# Reading a nanobody interface, mutation by mutation

The target is a bacterial gamma-butyrobetaine hydroxylase-like N-terminal domain-containing protein: MQQVYWPTELRLSADKRTLAVAFDDGARYSLDAEYLRVMSPSAEVKGHAPDQKKTVAGKKSVMILAVDPVGNYAVRLQFDDMHDTGLYTWDLLRDLGARRDRHWGEYLEELAAKGLSR

The starting binder is a nanobody (VHH): QVQLVESGGGPVEAGGSLRLSCAASGRTSSNYVYAWFRQAPGKEREFLSVLNPSRDRTSIADSVKGRFTMSRDPAKITVYLQMNGLKPEDTAVYYCAARDNERRFVLILESEFDDWGQGTQVTVSS

This is the structural model for those sequences.
């Protein structure tokens, strides 16, 4: 299967709290570290079955310490809370960018339903 | 492997313009990307602009968009930063950086650039 959208630029902000991603169709997204952290695709967050998924809270101040390319298909992000197991594919970064309001709104509803806070 | 020498800095009055040059020498390739950063006293180094000649792409930080433009001389390995409408907050040491970039994207992290110039001081008086 061919990759539909390819990144042209990834940039970590000086304060390490924002990852900017640009794609070859001209789309650009600014993804904050909290959002990337709580949406991490790692097994620690998503689990092996739907009932194992964890709602990650309390990551308002998290920073991205490293951005490590993995092959030609993804980056691994290392966060200052020691979470480094999330592999963010280009498709995932695109989805997180393009559908940010939806994903973020669903996350906030999940927090409220569980009595958790940011 | 690439040596970078910045020039064109100096004092300038607010509202003025400067053109910085970065001459590259040594072993280069068509995959090299070039960037401008700056560092004001007491602040972290700030990304300004990147140029990827092999893909004919340039991007510029929002903080200077509309005032700063990055370009290159196609006959030489020289990149430029044209700075217009200068403000006192633009006072900084300006650095040219380069990386042999084999990927389809440029990863813009200070640590991802292998080659750096010595810097050129820009001082904007009010």
């Amino acid at each position: 299967m061919q990759q539909v959208y390819w990144p042209t630029e990834l940039r970590l902000s000086a304060d390490k709290r924002t990852l900017a991603v640009a794609f070859d169709d001209g789309a650009r997204y600014s993804l904050d570290a909290e959002y990337l952290r709580v949406m991490s695709p790692s097994a620690e967050v998503k689990g092996h079955a739907p009932d194992q998924k964890k709602t990650v809270a309390g990551k308002k101040s998290v920073m991205i310490l490293a951005v490590d390319p993995v092959g030609n298909y993804a980056v691994r992000l290392q966060f200052d809370d020691m979470h480094d197991t999330g592999l963010y594919t280009w498709d995932l970064l695109r989805d997180l960018g393009a559908r940010r309001d939806r994903h973020w709104g669903e996350y906030l509803e999940e927090l409220a339903a569980k009595g958790l806070s940011r | 492997q690439v040596q970078l020498v910045e020039s064109g800095g100096g004092p300038v009055e607010a509202g003025g313009s400067l053109r910085l040059s970065c001459a590259a020498s040594g072993r280069t390739s068509s995959n090299y990307v070039y960037a401008w950063f700056r560092q004001a006293p007491g602040k972290e180094r700030e990304f300004l602009s990147v140029l990827n000649p092999s893909r004919d792409r340039t991007s510029i930080a929002d903080s200077v968009k509309g005032r700063f433009t990055m370009s290159r001389d196609p006959a030489k390995i020289t990149v430029y930063l044209q700075m217009n409408g200068l403000k006192p907050e633009d006072t900084a040491v300006y650095y040219c950086a380069a990386r042999d970039n084999e990927r389809r994207f440029v990863l813009i992290l200070e640590s991802e650039f292998d080659d750096w110039g010595q810097g050129t001081q820009v001082t904007v008086s009010s």

On the target, the site comprises strand residues T8 to L12, R28, V67 to P69 and V75, loop residues W6, P7 and A14, and helix residue W90. The nanobody meets it mainly through CDR3 residues 103 to 109, with F47 against target R11, R57 against target T8 and S59 hydrogen-bonded to target E9. Numbering is sequential along each chain, not an antibody scheme.

All structures are computed, and every outcome is a rating of a modelled interface, not a measurement. Each design mutates the best nanobody so far, called the working design, and is compared with it.

## Design 1

Problem: What does L109Y, in CDR3, do to the starting design?

Solution: Predicted affinity decreases. L109 rests against target L12. Tyrosine keeps that contact, reaches target V67 and hydrogen-bonds to its backbone, yet fares worse, perhaps because a large polar ring fits this aliphatic patch poorly. Leucine stays.

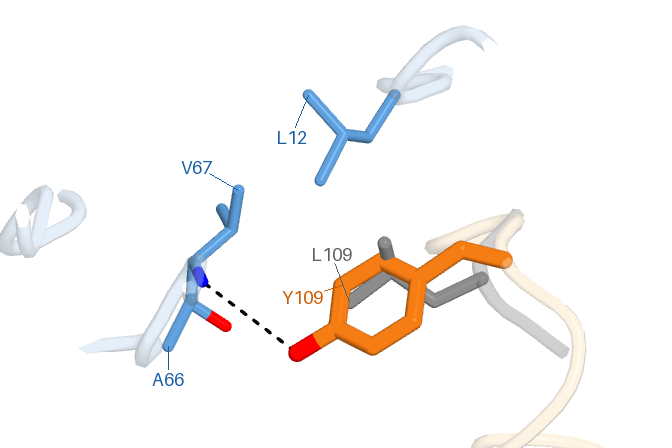
L109Y beside target L12, A66 and V67, with the old side chain gray, the new one orange and target residues blue. Throughout, dashed lines are the polar contacts of just the one model drawn; a bond that most other predictions lack is treated as absent in the text.

## Design 2

Problem: How does the nanobody fare with I108W in CDR3?

Solution: It is a far poorer predicted binder. I108 lies against target E9 and R11 while its backbone hydrogen-bonds to target L10 and L12, as in a β-sheet. Tryptophan yields no reliable pose, plausibly because its bulk disrupts that pairing. Isoleucine stays.

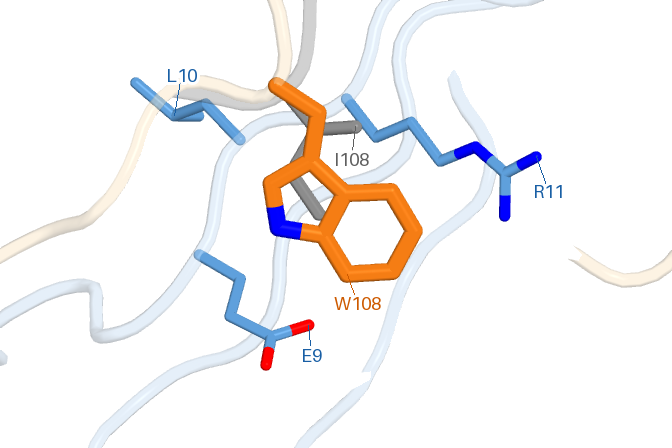
I108W with target E9, L10 and R11.

## Design 3

Problem: What follows from combining D100Y, L109I and E112K in CDR3?

Solution: This design outperforms in silico and becomes the working design. I109 keeps target L12 and adds V67. E112 has no stable contact, whereas K112 grazes target V67 and D68, an acid that should favor lysine over glutamate. Position 100 has no lasting contact either way. No single mutation can be credited.

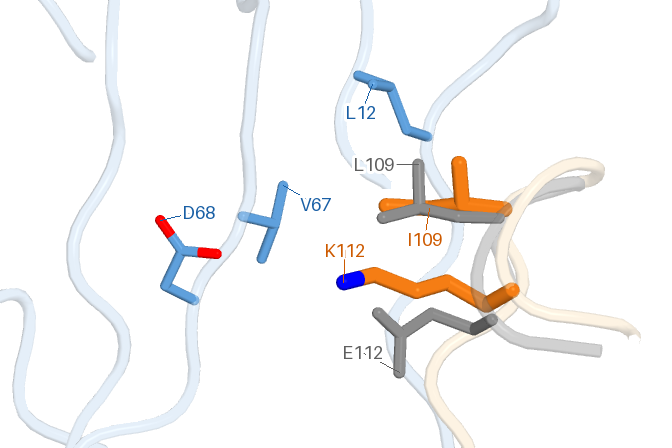
L109I and E112K with target L12, V67 and D68.

## Design 4

Problem: Does trimming a carbon with I108V matter?

Solution: Predicted affinity is about unchanged. Valine preserves the contacts with target E9 and R11 and both backbone bonds, although nanobody L107 loses target V67. Either small β-branched residue seems to suit this strand pairing. The working design keeps isoleucine.

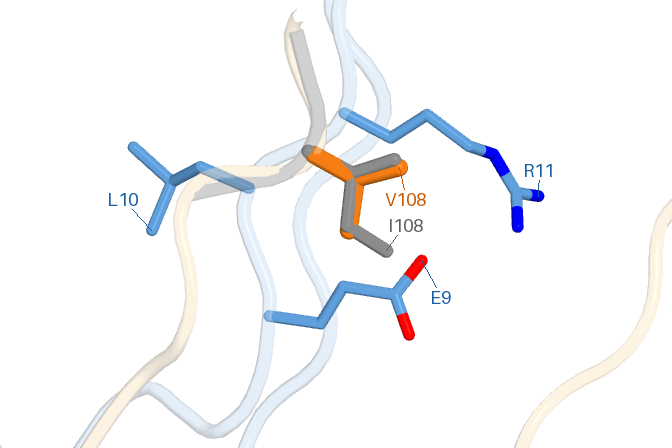
I108V with target E9, L10 and R11.

## Design 5

Problem: What happens with S59M in CDR2 plus V106N and L107F in CDR3?

Solution: The design scores far below the working design and is dropped. Beforehand, S59 hydrogen-bonds to target E9, V106 pairs its backbone with target T8 and L10, and L107 nestles against target L10, V67 and P69. Afterwards, no pose is dependable. The lost hydroxyl, asparagine's weaker strand preference or phenylalanine's bulk could each be responsible.

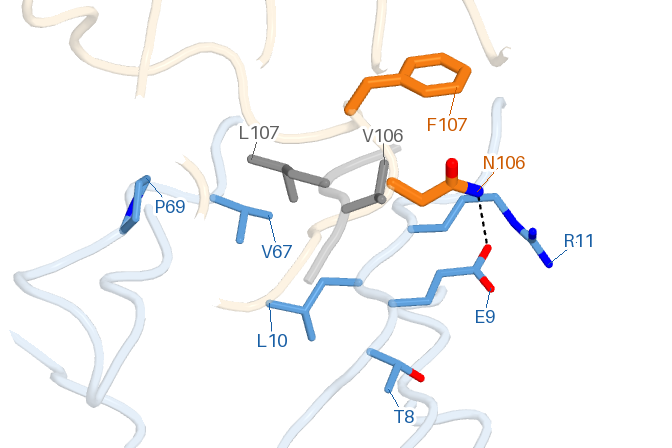
L107F and V106N with target T8 to R11, V67 and P69.

## Design 6

Problem: How do R103H, V106K and L107I act together in CDR3?

Solution: The nanobody is predicted to bind far more weakly, so none is kept. R103 ordinarily touches target P69 and hydrogen-bonds to the target G71 backbone, but this variant cannot be placed with confidence. Like design 5, it alters both 106 and 107, which suggests a sensitive pair without isolating either.

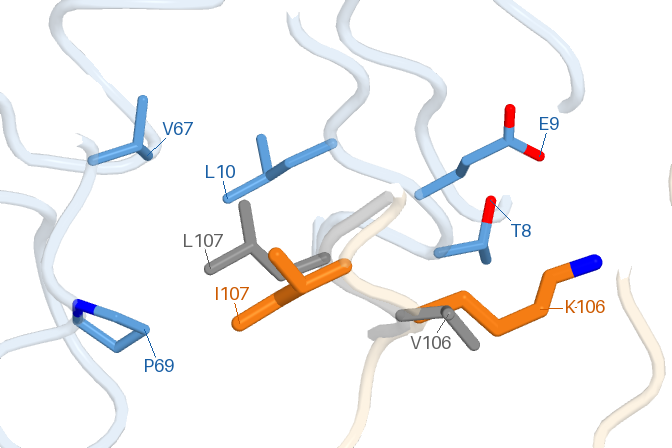
V106K and L107I with target T8 to L10, V67 and P69.

## Design 7

Problem: What is the effect of D56N and T58I in CDR2 with F105Y in CDR3?

Solution: The design scores level with the working design, which stands. F105 sits among target P7, T8, L10, P69 and W90, and tyrosine keeps all but P69. Nanobody K112 gains a salt bridge to target D68, while positions 56 and 58 form no persistent contacts. The largely hydrophobic pocket appears to accept either ring.

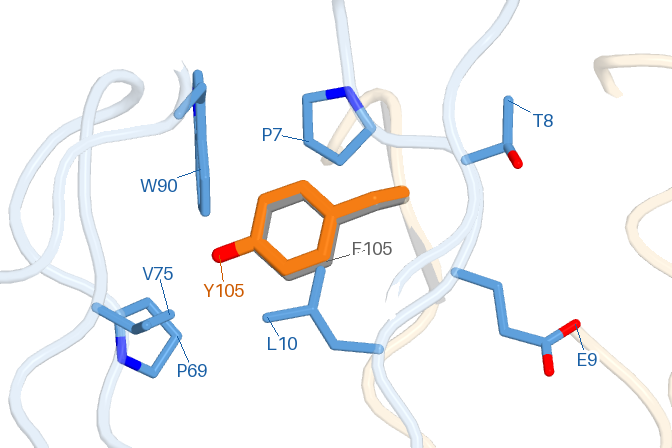
F105Y with target P7 to L10, P69, V75 and W90.

## Design 8

Problem: What comes of removing a CDR3 charge with D114S?

Solution: Predicted affinity increases, making this the working design. Neither residue at 114 holds a contact with the target, though nanobody V106 now touches target E9. The effect is presumably indirect, through loop shape or reduced negative charge near a site containing two acids.

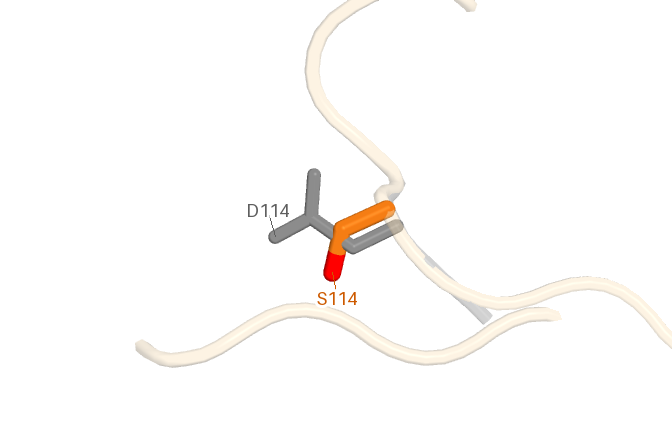
D114S, with no target residue close enough to draw.

## Design 9

Problem: How does Y32T, in CDR1, affect the prediction?

Solution: The design performs about equally in silico. Neither tyrosine nor threonine engages the target consistently, so the ring seems dispensable to this interface. The mutation is not carried forward.

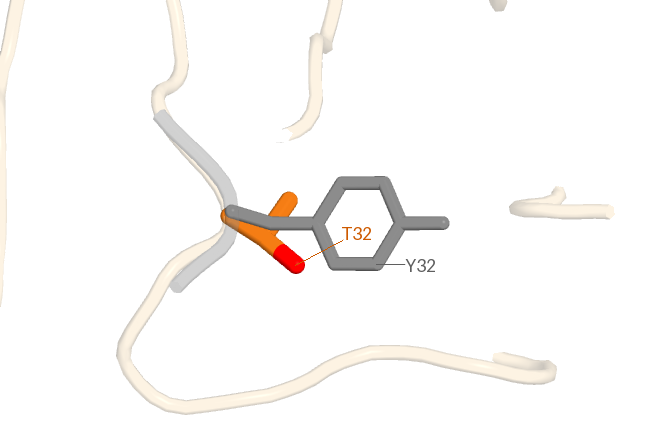
Y32T, with no target residue in drawing range.

## Design 10

Problem: What does R103L, in CDR3, do on its own?

Solution: It gives a poorer predicted binder. Leucine still meets target P69 but cannot make arginine's hydrogen bond to the target G71 backbone, and nanobody V106 loses target E9. Arginine's long reach and polar tip probably help here, and it stays.

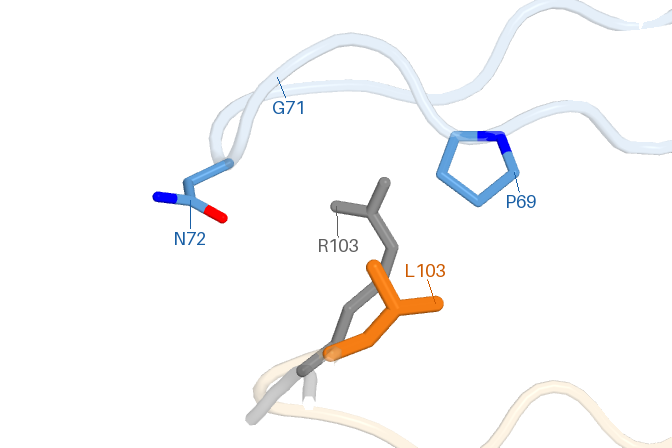
R103L with target P69, G71 and N72.

## Design 11

Problem: Where do R57S in CDR2 and R104T and I108D in CDR3 lead?

Solution: Predicted affinity decreases sharply, and the design is set aside. No trustworthy pose remains. The shorter residues could forfeit R57's contact with target T8 and R104's with target W6, while D108 would put an acid beside target E9. Their separate costs are unknown.

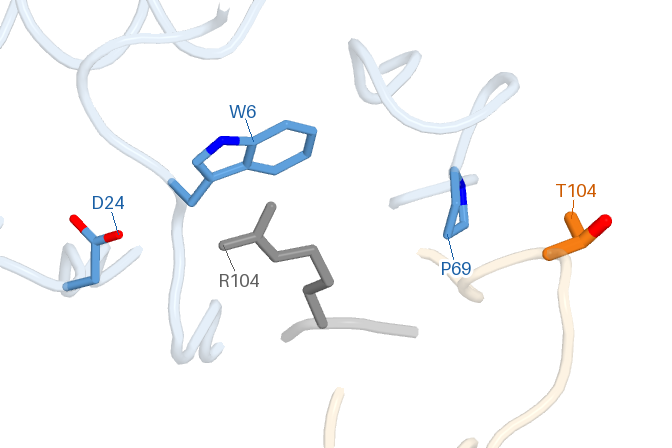
R104T with target W6, D24 and P69, the variant laid onto the earlier design's pose.

## Design 12

Problem: How does the nanobody respond to N101T in CDR3?

Solution: It underperforms in silico, so asparagine stays. Neither residue makes a stable target contact, and the only change is that nanobody V106 loses target E9. The contacts do not really explain this result, though N101 may help shape the loop.

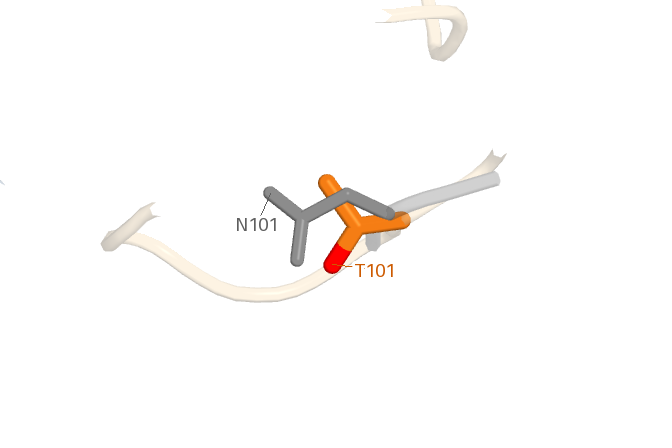
N101T, with no target residue near enough to show.

## Design 13

Problem: What happens when F105L replaces an aromatic side chain with an aliphatic one?

Solution: The design is predicted to bind much more weakly. Leucine retains target P7, T8, L10 and W90, trading P69 for E9. Nanobody V106 loses target E9, and L107 loses target V67. Tyrosine also gives up P69 in design 7 without a net penalty, so the missing ring is the likelier cause. Phenylalanine stays.

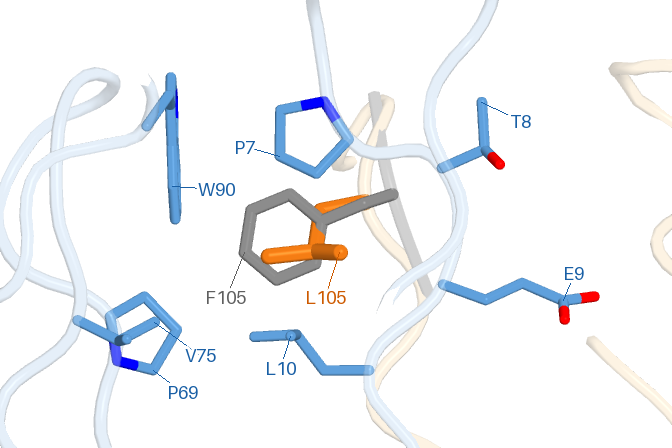
F105L with target P7 to L10, P69, V75 and W90.

## Design 14

Problem: What results from S30D in CDR1 with R104P and S114D in CDR3?

Solution: The combination scores below the working design and is discarded. R104 lies against target W6, whereas proline only brushes target P7, T8 and N72. Positions 30 and 114 remain without firm contacts, and nanobody V106 loses target E9. Because S114D reverses design 8's gain, proline cannot take all the blame.

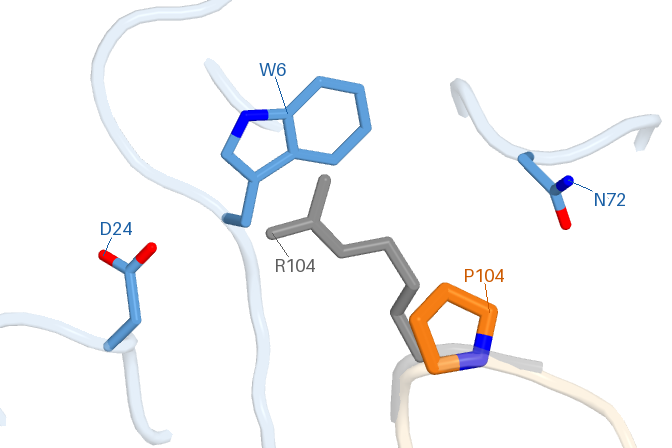
R104P with target W6, D24 and N72.

## Design 15

Problem: What does introducing a charge with I109K do?

Solution: It makes a much poorer predicted binder. Isoleucine covers target L12 and V67, but lysine merely skims target L65 and A66. Nanobody V106 also loses target E9, and L107 loses target P69. A charged tip apparently suits this greasy patch badly, so isoleucine stays.

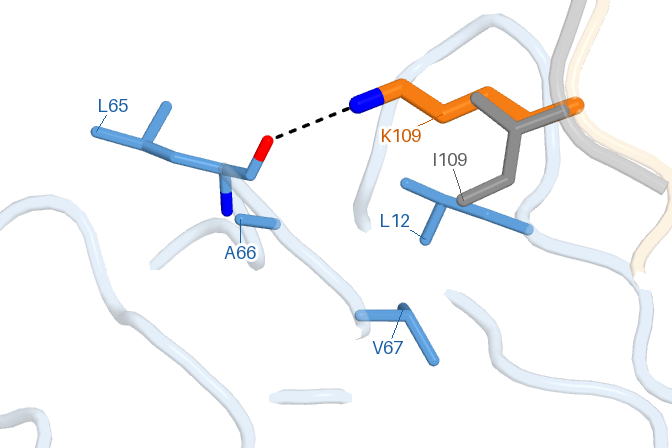
I109K with target L12 and L65 to V67.

## Design 16

Problem: How does N52D in CDR2 fare alongside R99Q and F105Y in CDR3?

Solution: The nanobody is predicted to bind more tightly and becomes the working design. Y105 again keeps target P7, T8, L10 and W90 but not P69. Nanobody K112 gains the salt bridge to target D68, and L107 loses target V67. Positions 52 and 99 have no enduring contacts before or after. Design 7 shows the same ring and bridge without a gain, so the contacts leave the cause unresolved.

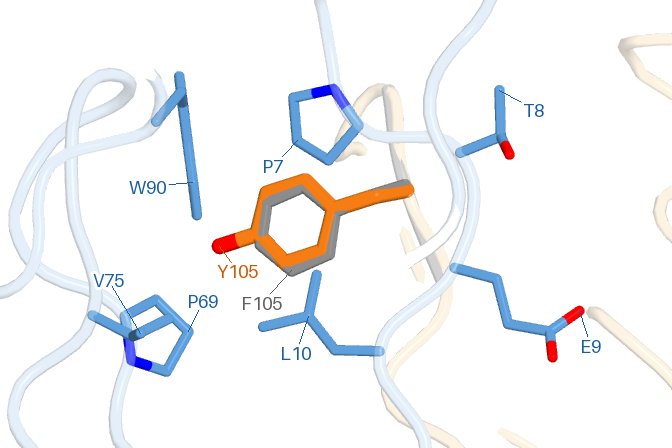
F105Y with target P7 to L10, P69, V75 and W90.

## Design 17

Problem: What happens when I109L restores the starting residue?

Solution: Predicted affinity holds about steady. Leucine covers target L12 and V67 just as isoleucine does, which suggests design 3 owes its gain more to its other mutations. The working design retains isoleucine.

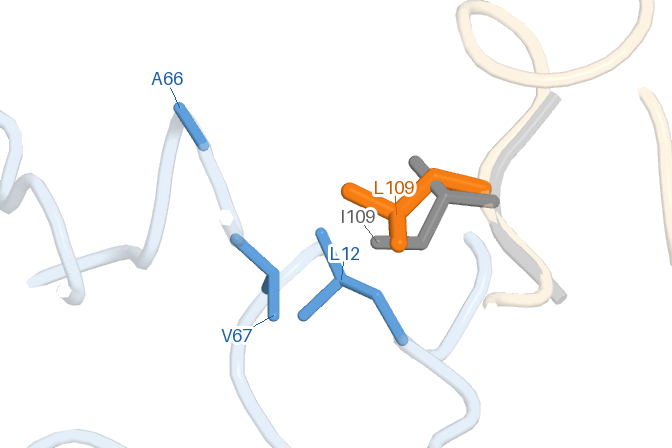
I109L with target L12, A66 and V67.

## Design 18

Problem: Does exchanging positive side chains through K112R matter?

Solution: The two are comparable predicted binders. Both residues hydrogen-bond to the target V67 backbone and form a salt bridge with target D68, so a long, positive side chain seems sufficient. Lysine stays.

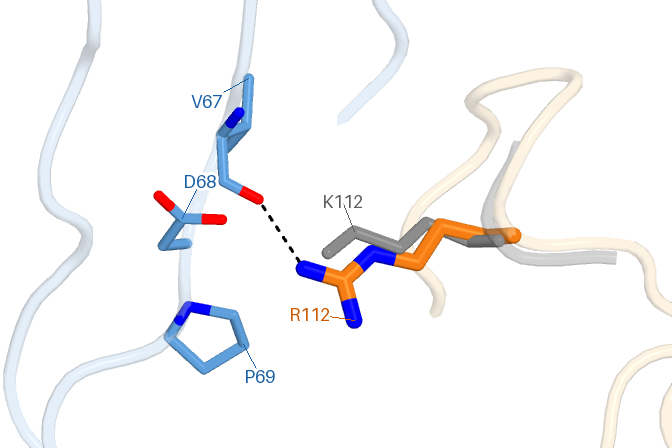
K112R with target V67, D68 and P69.

## What the predictions favor

Design 16 is the best overall, carrying N52D, R99Q, D100Y, F105Y, L109I, E112K and D114S. It is a far better predicted binder than the start, with a confidently modelled interface.

Its sequence is: QVQLVESGGGPVEAGGSLRLSCAASGRTSSNYVYAWFRQAPGKEREFLSVLDPSRDRTSIADSVKGRFTMSRDPAKITVYLQMNGLKPEDTAVYYCAAQYNERRYVLIIESKFSDWGQGTQVTVSS

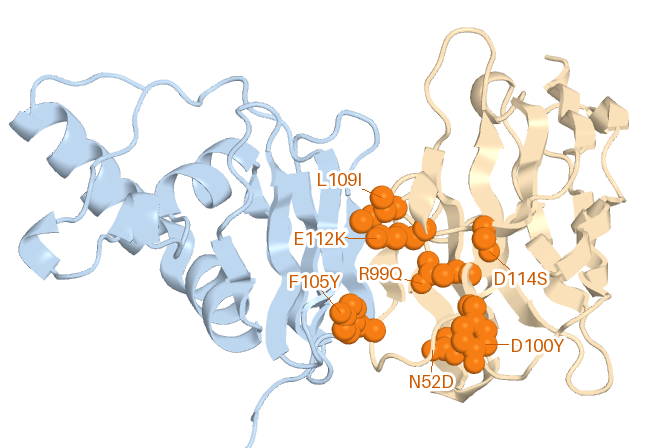
The final complex, with the target pale blue, the nanobody pale orange and side chains that differ from the start as orange spheres.

The predictions favor a CDR3 that pairs with the target's T8 to L12 strand through the backbones of V106 and I108, with isoleucine or valine at 108. They favor phenylalanine or tyrosine at 105, against target P7, L10 and W90, and leucine or isoleucine at 109, against target L12 and V67. L107, between target L10 and P69, is best left with V106, since both designs altering the pair lose their pose.

Around this core, the favored nanobody has lysine or arginine at 112 for target D68, R103 by target P69 and R104 on target W6, with F47, R57 and S59 along the strand. Away from direct contact, serine beats aspartate at 114, and asparagine beats threonine at 101.

The predictions argue against leucine at 103 or 105, tryptophan at 108, and tyrosine or lysine at 109. Aspartate at 108 and proline at 104 are also suspect, though each appears only alongside other mutations.